# Mutating an antibody Fv against an Acidobacteriota DUF5666 protein

The target is a DUF5666 domain-containing protein from an Acidobacteriota bacterium: MTRTLTAALVAVLTAGAAYAHHSYGAYYENQTITIEGTLETIRFANPHVIMTLRTDAQQLYTLEWQNLVQLRHGNVGPTTLKAGDRIVVIGSPPRDPSSHMITLLREISRPSDGWRWRRTTRQ

The starting binder is an antibody Fv: VH: DVQLVESGGGLVQPGGSRKLSCSASGFTISSYNMHWVRQAPEKGLEWVAYIFYIGTIKYYADTVKGRFTISRDDPKNTLFLQMTSLRSEDTAMYYCVRQETQQTGIVDIFWGQGTTLTVSS VL: DIVMTQATSSVPVTPGESVSISCRSSKSLLRSDGYTSLYWFLQRPGQSPQLLIYRASNRASGVPDRFSGSGSGTAFTLTISRLEAEDVGVYYCMQFGNGKWTFGAGTKLELK

Predicted complex (target, then binder):
């Protein structure tokens, strides 16, 4: 019976972490991971551009990018990336690794032609 | 000052192996994409291999794939080209080359002095 | 694979003249972000190559303004206005795409 209160506390913290998708609480925001894969989908729309990336291990990741104003300021438009592009992404991992969601993207690169996007630190 | 110094060339017999080194100074090698480019005597430039700054991603020319391995030692700030199954057509000056990339693409390319490999019996 | 063609292998030159060097690619070098992945290098006798032009038309740091690049798609030109004796050497165009660099065969400028 010593773990019942601990289990309830963990469940509450996990639920709070799930609601933090809008506030980064569901992510290790001071950490980064690097993922390489093939871009499958891109939805170029507000409030965030959302992409899916498939790794060689056949794992699908969901990538949360910036909003349209931020991306246009960085010279990213709806045709800059397309399905089939092989890219390398650096971003913050989720606290629940089974969600396979990555946010706070720092960098996206396309090694095949040298295209690169980096997050600006002053905005 | 930025400097790239290649070494490890010389005479090797066909079928042999050789490891070229490139010592970098004035910059951190793991912040850049690095290349090997070669030039046979009295010939043009031929790209050989490239290591992306995230050092697990590598590309090779078809003529060397399976025989050559590009790698680097980040603590020693050194790029390598491990060559095996050498052929006479691998005889060339080998250049270590730094690619600087910004958001709009490549903005600079810096070349080393080169090291000569001769594959001859 | 992308083929880079420099049709002219050698051009005799005289200091003070303007010279143009052509390069063609077998496919468009335009990236999806609107930039062109074409580069020009000079290799002077006995020296390593040196970057002259990046992304078709931008001069590299320290390159004199007598060097200019132009063209788009599959056809590109390097122009040297008021050529100087030190500009002799071999000029290479290069593309970056499909995970590789591809050089043209080179065009040699030599004094008459």
């Amino acid at each position: 019976m010593t773990r019942t209160l601990t289990a309830a506390l963990v469940a509450v913290l996990t639920a709070g972490a799930a609601y933090a998708h809008h506030s980064y609480g569901a992510y290790y925001e001071n950490q980064t991971i690097t993922i390489e894969g093939t871009l499958e989908t891109i939805r170029f729309a507000n409030p965030h551009v959302i992409m899916t990336l498939r790794t060689d291990a056949q794992q699908l990741y969901t990538l949360e990018w910036q909003n349209l104003v931020q991306l246009r300021h960085g010279n990213v438009g709806p045709t800059t990336l397309k399905a089939g592009d092989r890219i390398v992404v650096i971003g913050s991992p989720p606290r629940d690794p089974s969600s396979h969601m990555i946010t706070l993207l720092r960098e996206i690169s396309r090694p095949s032609d040298g295209w690169r996007w980096r997050r600006t630190t002053r905005q | 000052d930025v400097q790239l110094v290649e070494s490890g060339g010389g005479l090797v017999q066909p079928g042999g192996s050789r490891k070229l080194s490139c010592s970098a100074s004035g910059f951190t090698i793991s912040s850049y994409n690095m290349h090997w480019v070669r030039q046979a005597p009295e010939k043009g430039l031929e790209w050989v291999a490239y290591i992306f700054y995230i050092g697990t991603i590598k590309y090779y020319a078809d003529t060397v794939k399976g025989r050559f391995t590009i790698s680097r030692d980040d603590p020693k700030n050194t790029l390598f080209l491990q060559m095996t199954s050498l052929r006479s057509e691998d005889t060339a000056m080998y250049y270590c080359v730094r690619q600087e990339t910004q958001q709009t693409g490549i903005v600079d390319i810096f070349w080393g002095q080169g090291t000569t490999l001769t594959v001859s019996s | 694979d992308i083929v880079m063609t420099q049709a002219t292998s050698s051009v005799p030159v005289t200091p003070g003249e303007s010279v143009s060097i052509s390069c063609r690619s077998s496919k468009s070098l335009l990236r999806s972000d609107g930039y062109t992945s074409l580069y020009w290098f000079l290799q002077r006798p006995g020296q390593s190559p040196q970057l002259l032009i990046y992304r078709a038309s931008n001069r590299a740091s320290g390159v004199p303004d007598r060097f200019s690049g132009s063209g788009s798609g599959t056809a590109f030109t390097l122009t040297i206005s008021r050529l100087e004796a030190e500009d002799v050497g071999v000029y290479y165009c290069m593309q970056f795409g499909n995970g590789k660099w591809t050089f043209g065969a080179g065009t040699k400028l030599e004094l008459k």

The site spans strand residues such as Glu36, Val88, Glu107 and Arg116, plus loops around Thr80 and Pro111 to Asp113. Antibody residues are always marked heavy or light, and unmarked residues are the target's. Numbering is sequential along each chain.

Nothing here has been measured: all structures and effects on binding are computed. Each mutant is built on, and compared with, the best design so far, called the incumbent.

## Light G99S

Light Gly99 in CDR-L3 shares a backbone hydrogen bond with Ser112, so what does adding a serine side chain do? It is predicted to be harmful. The bond survives, and the contacts do not explain the setback.

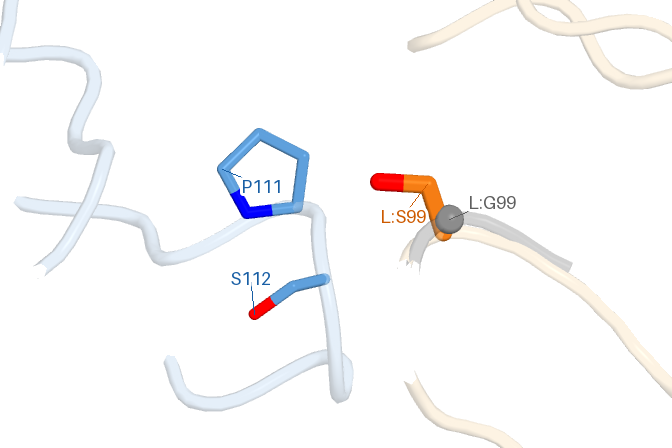
Light G99S beside Pro111 and Ser112, with the old residue gray, the new one orange and the target blue. Throughout, dashed lines are the polar contacts of just the one model drawn; only those that persist from model to model count as bonds in the text.

## Light F96H

Can histidine replace light Phe96, which lies against Ser112, Asp113 and Gly114? The swap is predicted to be strongly deleterious. The mutant cannot be placed reliably on the target, perhaps because a smaller, more polar ring covers this turn poorly.

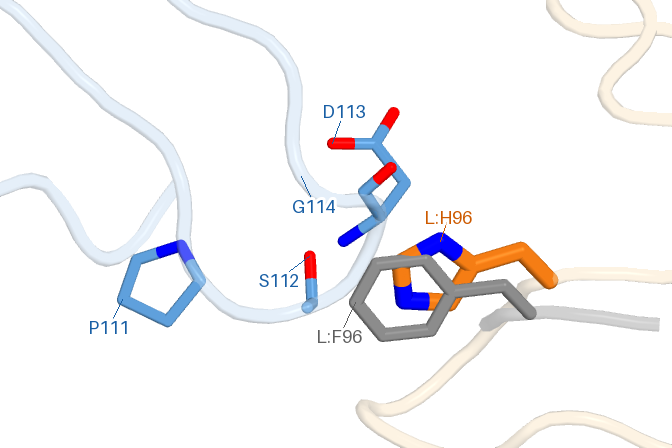
Light F96H with Pro111, Ser112, Asp113 and Gly114.

## Heavy Y32F

Heavy Tyr32 in CDR-H1 has no stable contact with the target, so does its hydroxyl matter? Removing it is predicted to be helpful, and this mutant becomes the incumbent.

The phenylalanine makes no lasting contact either, which suggests an indirect effect. Heavy Ile57 leaves Val88, while light Arg31 trades Asp113 for a salt bridge with Asp85 and a hydrogen bond to the Thr80 backbone.

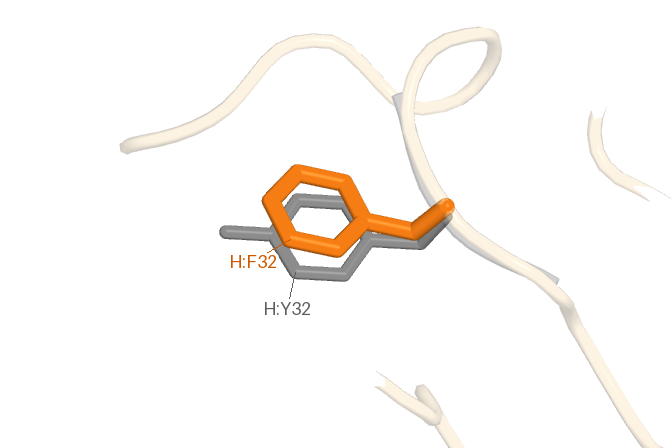
Heavy Y32F, with no target residue near enough to draw.

## Light R31Y

Light Arg31 holds Asp85 and Thr80, but sits near the like charges of Lys82 and Arg110. How does uncharged tyrosine compare? It is predicted to be very harmful. No dependable binding arrangement emerges, suggesting that the arginine's bonds outweigh any repulsion.

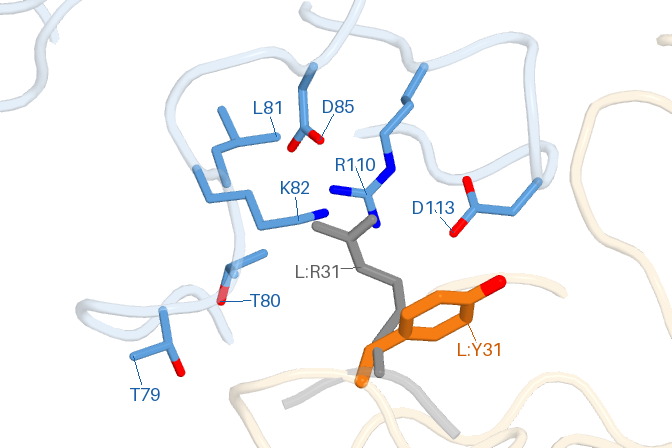
Light R31Y among Thr80, Lys82, Asp85 and Arg110.

## Heavy T101V/T104S

In the incumbent's CDR-H3, heavy Thr101 bonds through its backbone to Arg118, while heavy Thr104 has no regular partner. What happens with valine and serine? The pair is predicted to be beneficial and is carried forward.

Heavy Val101 rests against Arg116, heavy Ser104 forms a backbone hydrogen bond with that same residue, and heavy Ile106 meets Gly114. The loop may fit this strand better, though neither mutation can be credited alone.

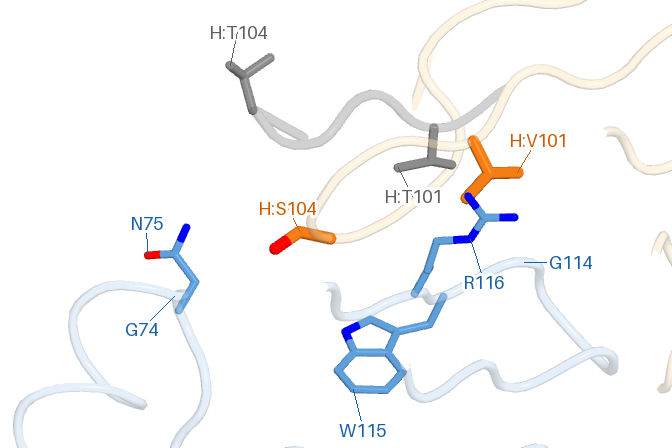
Heavy T101V/T104S near Gly114, Trp115 and Arg116.

## Heavy Q102R/I106L with light D33K

Heavy Gln102 grazes Arg116, heavy Ile106 touches Gly114, and light Asp33 lies against Thr80. What if they become arginine, leucine and lysine? Together they are predicted to be highly deleterious.

None of the new residues keeps a stable contact, and several hydrogen bonds disappear elsewhere. Added positive charge plausibly suits this arginine-rich surface poorly.

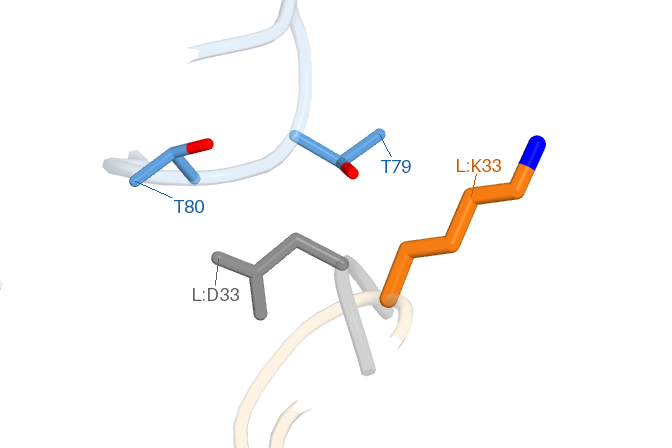
Light D33K beside Thr79 and Thr80.

## Heavy Y50W with light N98L

Heavy Tyr50 hydrogen-bonds to the Pro111 backbone, and light Asn98 pairs backbone to backbone with Ser112. How do more hydrophobic residues fare? This mutant is predicted to be severely harmful.

The tryptophan leans on Pro111 and the leucine only brushes Ser112. Both hydrogen bonds are gone, and packing apparently cannot make up for them.

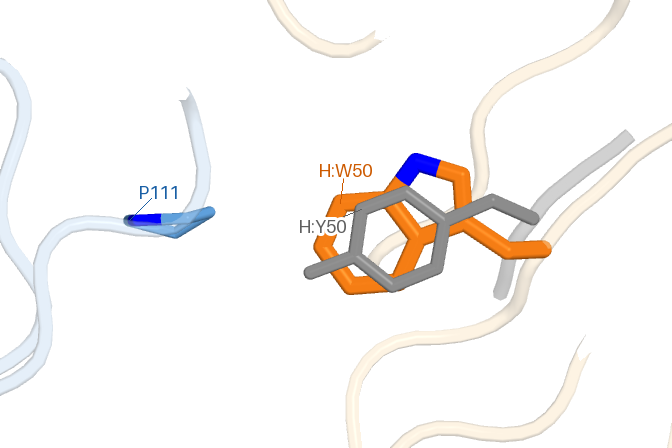
Heavy Y50W next to Pro111.

## Heavy E100D/Q103S/I106E

Heavy Glu100 has no consistent partner, heavy Gln103 contacts Trp117 and bonds to the backbones of Gly74 and Arg118, and heavy Ile106 touches Gly114. What comes of changing all three? The result is predicted to be neutral, so the incumbent stays.

Heavy Asp100 gains a salt bridge with Arg118, but heavy Ser103 only skims the target and heavy Glu106 finds no firm contact. Gains and losses may cancel.

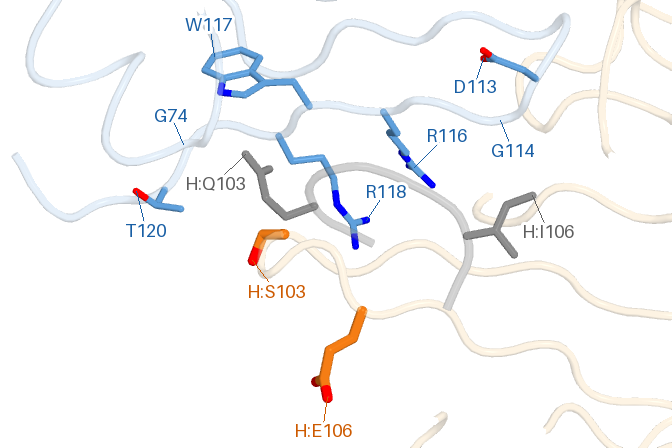
Heavy Q103S/I106E with Gly74, Gly114, Trp117 and Arg118.

## Heavy I57V/Y59I with light R31S

Heavy Ile57 sits against Glu36 and Pro111, heavy Tyr59 lightly touches Pro111 and Ser112, and light Arg31 bridges to Asp85. Can all three be smaller? Shrinking them is predicted to be strongly deleterious. The complex has no reliable geometry, and losing the arginine is one plausible cause.

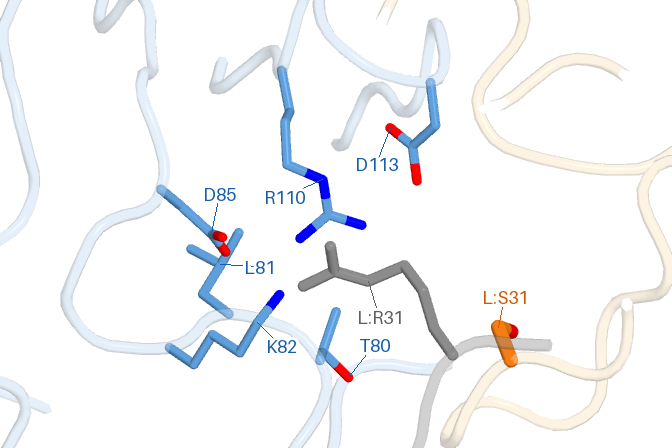
Light R31S with Thr80, Asp85 and Arg110.

## Heavy I57V with light R31L

What about the same trim beside Glu36 and Pro111, with leucine replacing the arginine that holds Asp85 and Thr80? This too is predicted to be very harmful.

Heavy Val57 retains only Pro111, light Leu31 settles against Asp113, and several CDR-H3 contacts vanish. Leucine cannot form a salt bridge, which probably contributes.

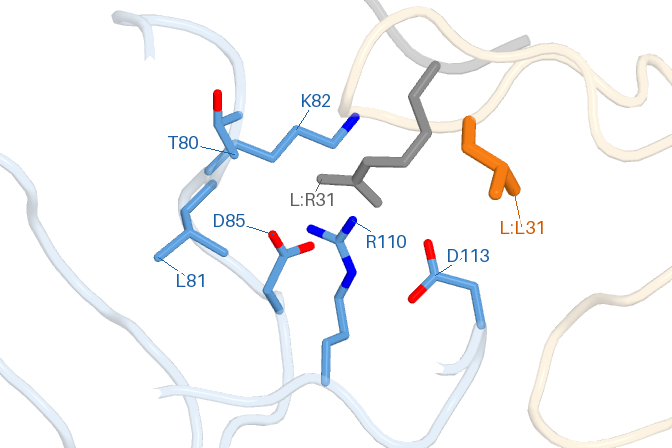
Light R31L with Thr80, Asp85 and Asp113.

## Heavy Q103Y with light S37K

Heavy Gln103 engages Gly74, Trp117 and Arg118, while light Ser37 bonds to the Asp113 backbone. Is there room for tyrosine and lysine? The combination is predicted to be highly deleterious.

The tyrosine makes no lasting contact, and the lysine only just reaches Asp113. Extra bulk or extra positive charge could be responsible.

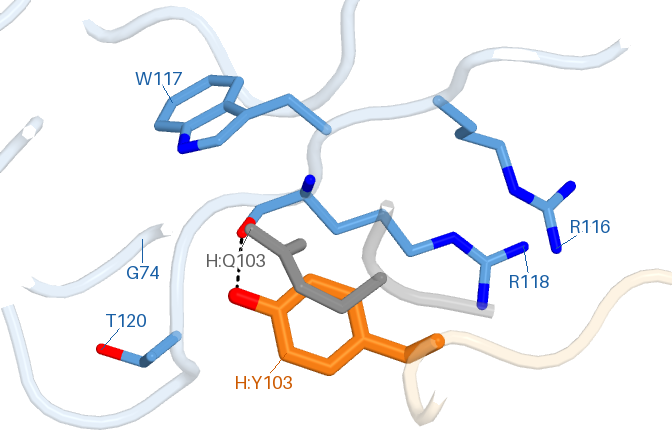
Heavy Q103Y near Gly74, Trp117 and Arg118.

## Heavy Y53P with light R31K

Heavy Tyr53 bonds to Glu107 and lies against Arg116, while light Arg31 pairs with Asp85. What do proline and lysine do here? They are predicted to be severely harmful.

The binder's placement becomes uncertain. Proline removes the aromatic ring and constrains the backbone, and lysine keeps arginine's charge without its hydrogen-bonding geometry. Either could be at fault.

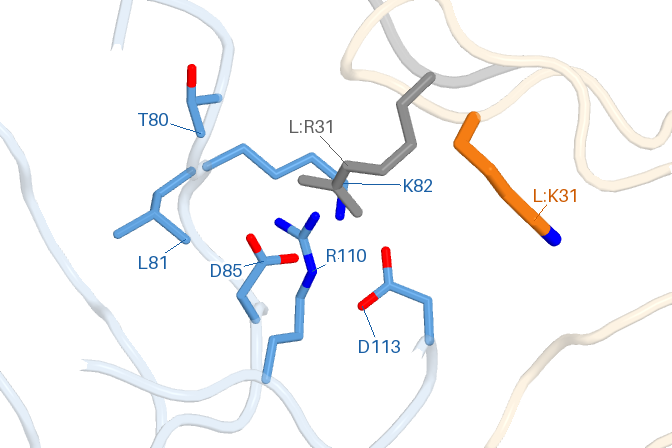
Light R31K with Thr80, Lys82, Asp85 and Arg110.

## Heavy Q103S with light L30V/G99S

Heavy Gln103 contacts Gly74, Trp117 and Arg118, light Leu30 has no stable target partner, and light Gly99 bonds to Ser112. How do these three mutations combine? The trio is predicted to be helpful, giving a new incumbent.

Light Ser99 keeps the Ser112 bond and adds one to the Pro111 backbone, while heavy Ser103 and light Val30 make no steady contacts. CDR-H3 loosens its hold, but heavy Ser31 gains a backbone bond to Arg116 and heavy Tyr53 bonds to Ser109. Since light G99S alone is predicted to be harmful in the starting design, its effect may depend on context, or the other mutations may outweigh it.

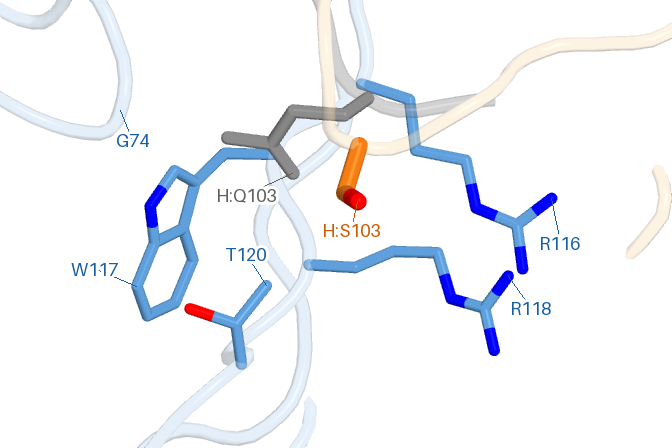
Heavy Q103S with Gly74, Trp117 and Arg118.

## Light S32Y

Light Ser32 has no persistent contact in the incumbent, so does a longer tyrosine change anything? The mutation is predicted to be harmless but brings no clear gain, and it is not kept. The tyrosine meets Thr79 and Lys82 and bonds to the Lys82 backbone, showing that extra contacts need not improve a design.

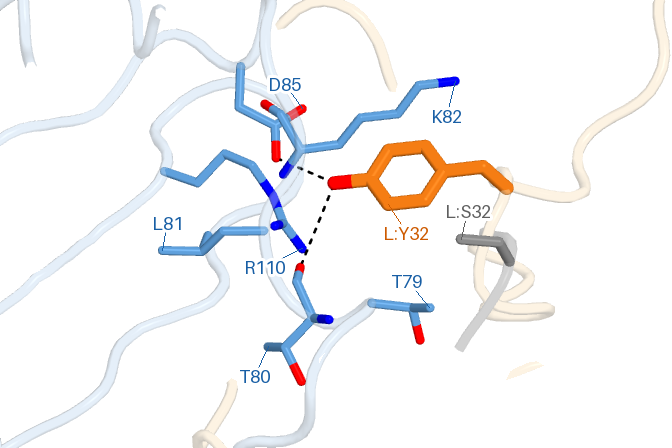
Light S32Y beside Thr79 and Lys82.

## Heavy Y32F/T101V/Q103S/T104S with light L30V/G99S

The best design carries these six mutations, which together are predicted to be strongly beneficial relative to the start, and its interface is modelled with confidence.

Its sequence is: VH: DVQLVESGGGLVQPGGSRKLSCSASGFTISSFNMHWVRQAPEKGLEWVAYIFYIGTIKYYADTVKGRFTISRDDPKNTLFLQMTSLRSEDTAMYYCVRQEVQSSGIVDIFWGQGTTLTVSS VL: DIVMTQATSSVPVTPGESVSISCRSSKSLVRSDGYTSLYWFLQRPGQSPQLLIYRASNRASGVPDRFSGSGSGTAFTLTISRLEAEDVGVYYCMQFGNSKWTFGAGTKLELK

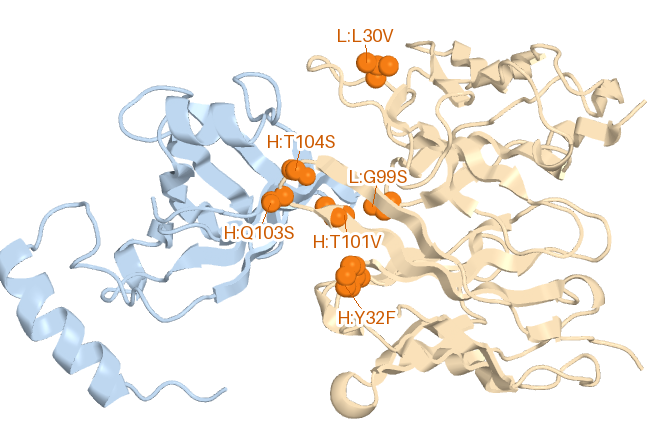
The final complex, with the target pale blue, the binder pale orange and the changed side chains as orange spheres.

## What this target wants

The predictions favor a close fit around Pro111 to Gly114. Light Phe96 and heavy Phe52 and Tyr59 supply aromatic packing, while heavy Tyr50 and light Asn98 and Ser99 hydrogen-bond to the target's backbone. On the strands, heavy Tyr53 offers both a ring and a hydroxyl to Glu107 and Ser109.

They also favor arginine at light position 31, reaching Asp85 and Thr80. Every mutant lacking it fares far worse, although only tyrosine is tested alone. CDR-H3 seems more adaptable: it accepts serine at heavy position 103, and the final interface rests on other loops. Phenylalanine is preferred to tyrosine at heavy position 32, even without direct contact.

The predictions argue against histidine at light position 96. Less certainly, because the mutations come in groups, they discourage added positive charge, extra bulk at heavy position 103, and trading the hydrogen bonds to Pro111 and Ser112 for hydrophobic packing.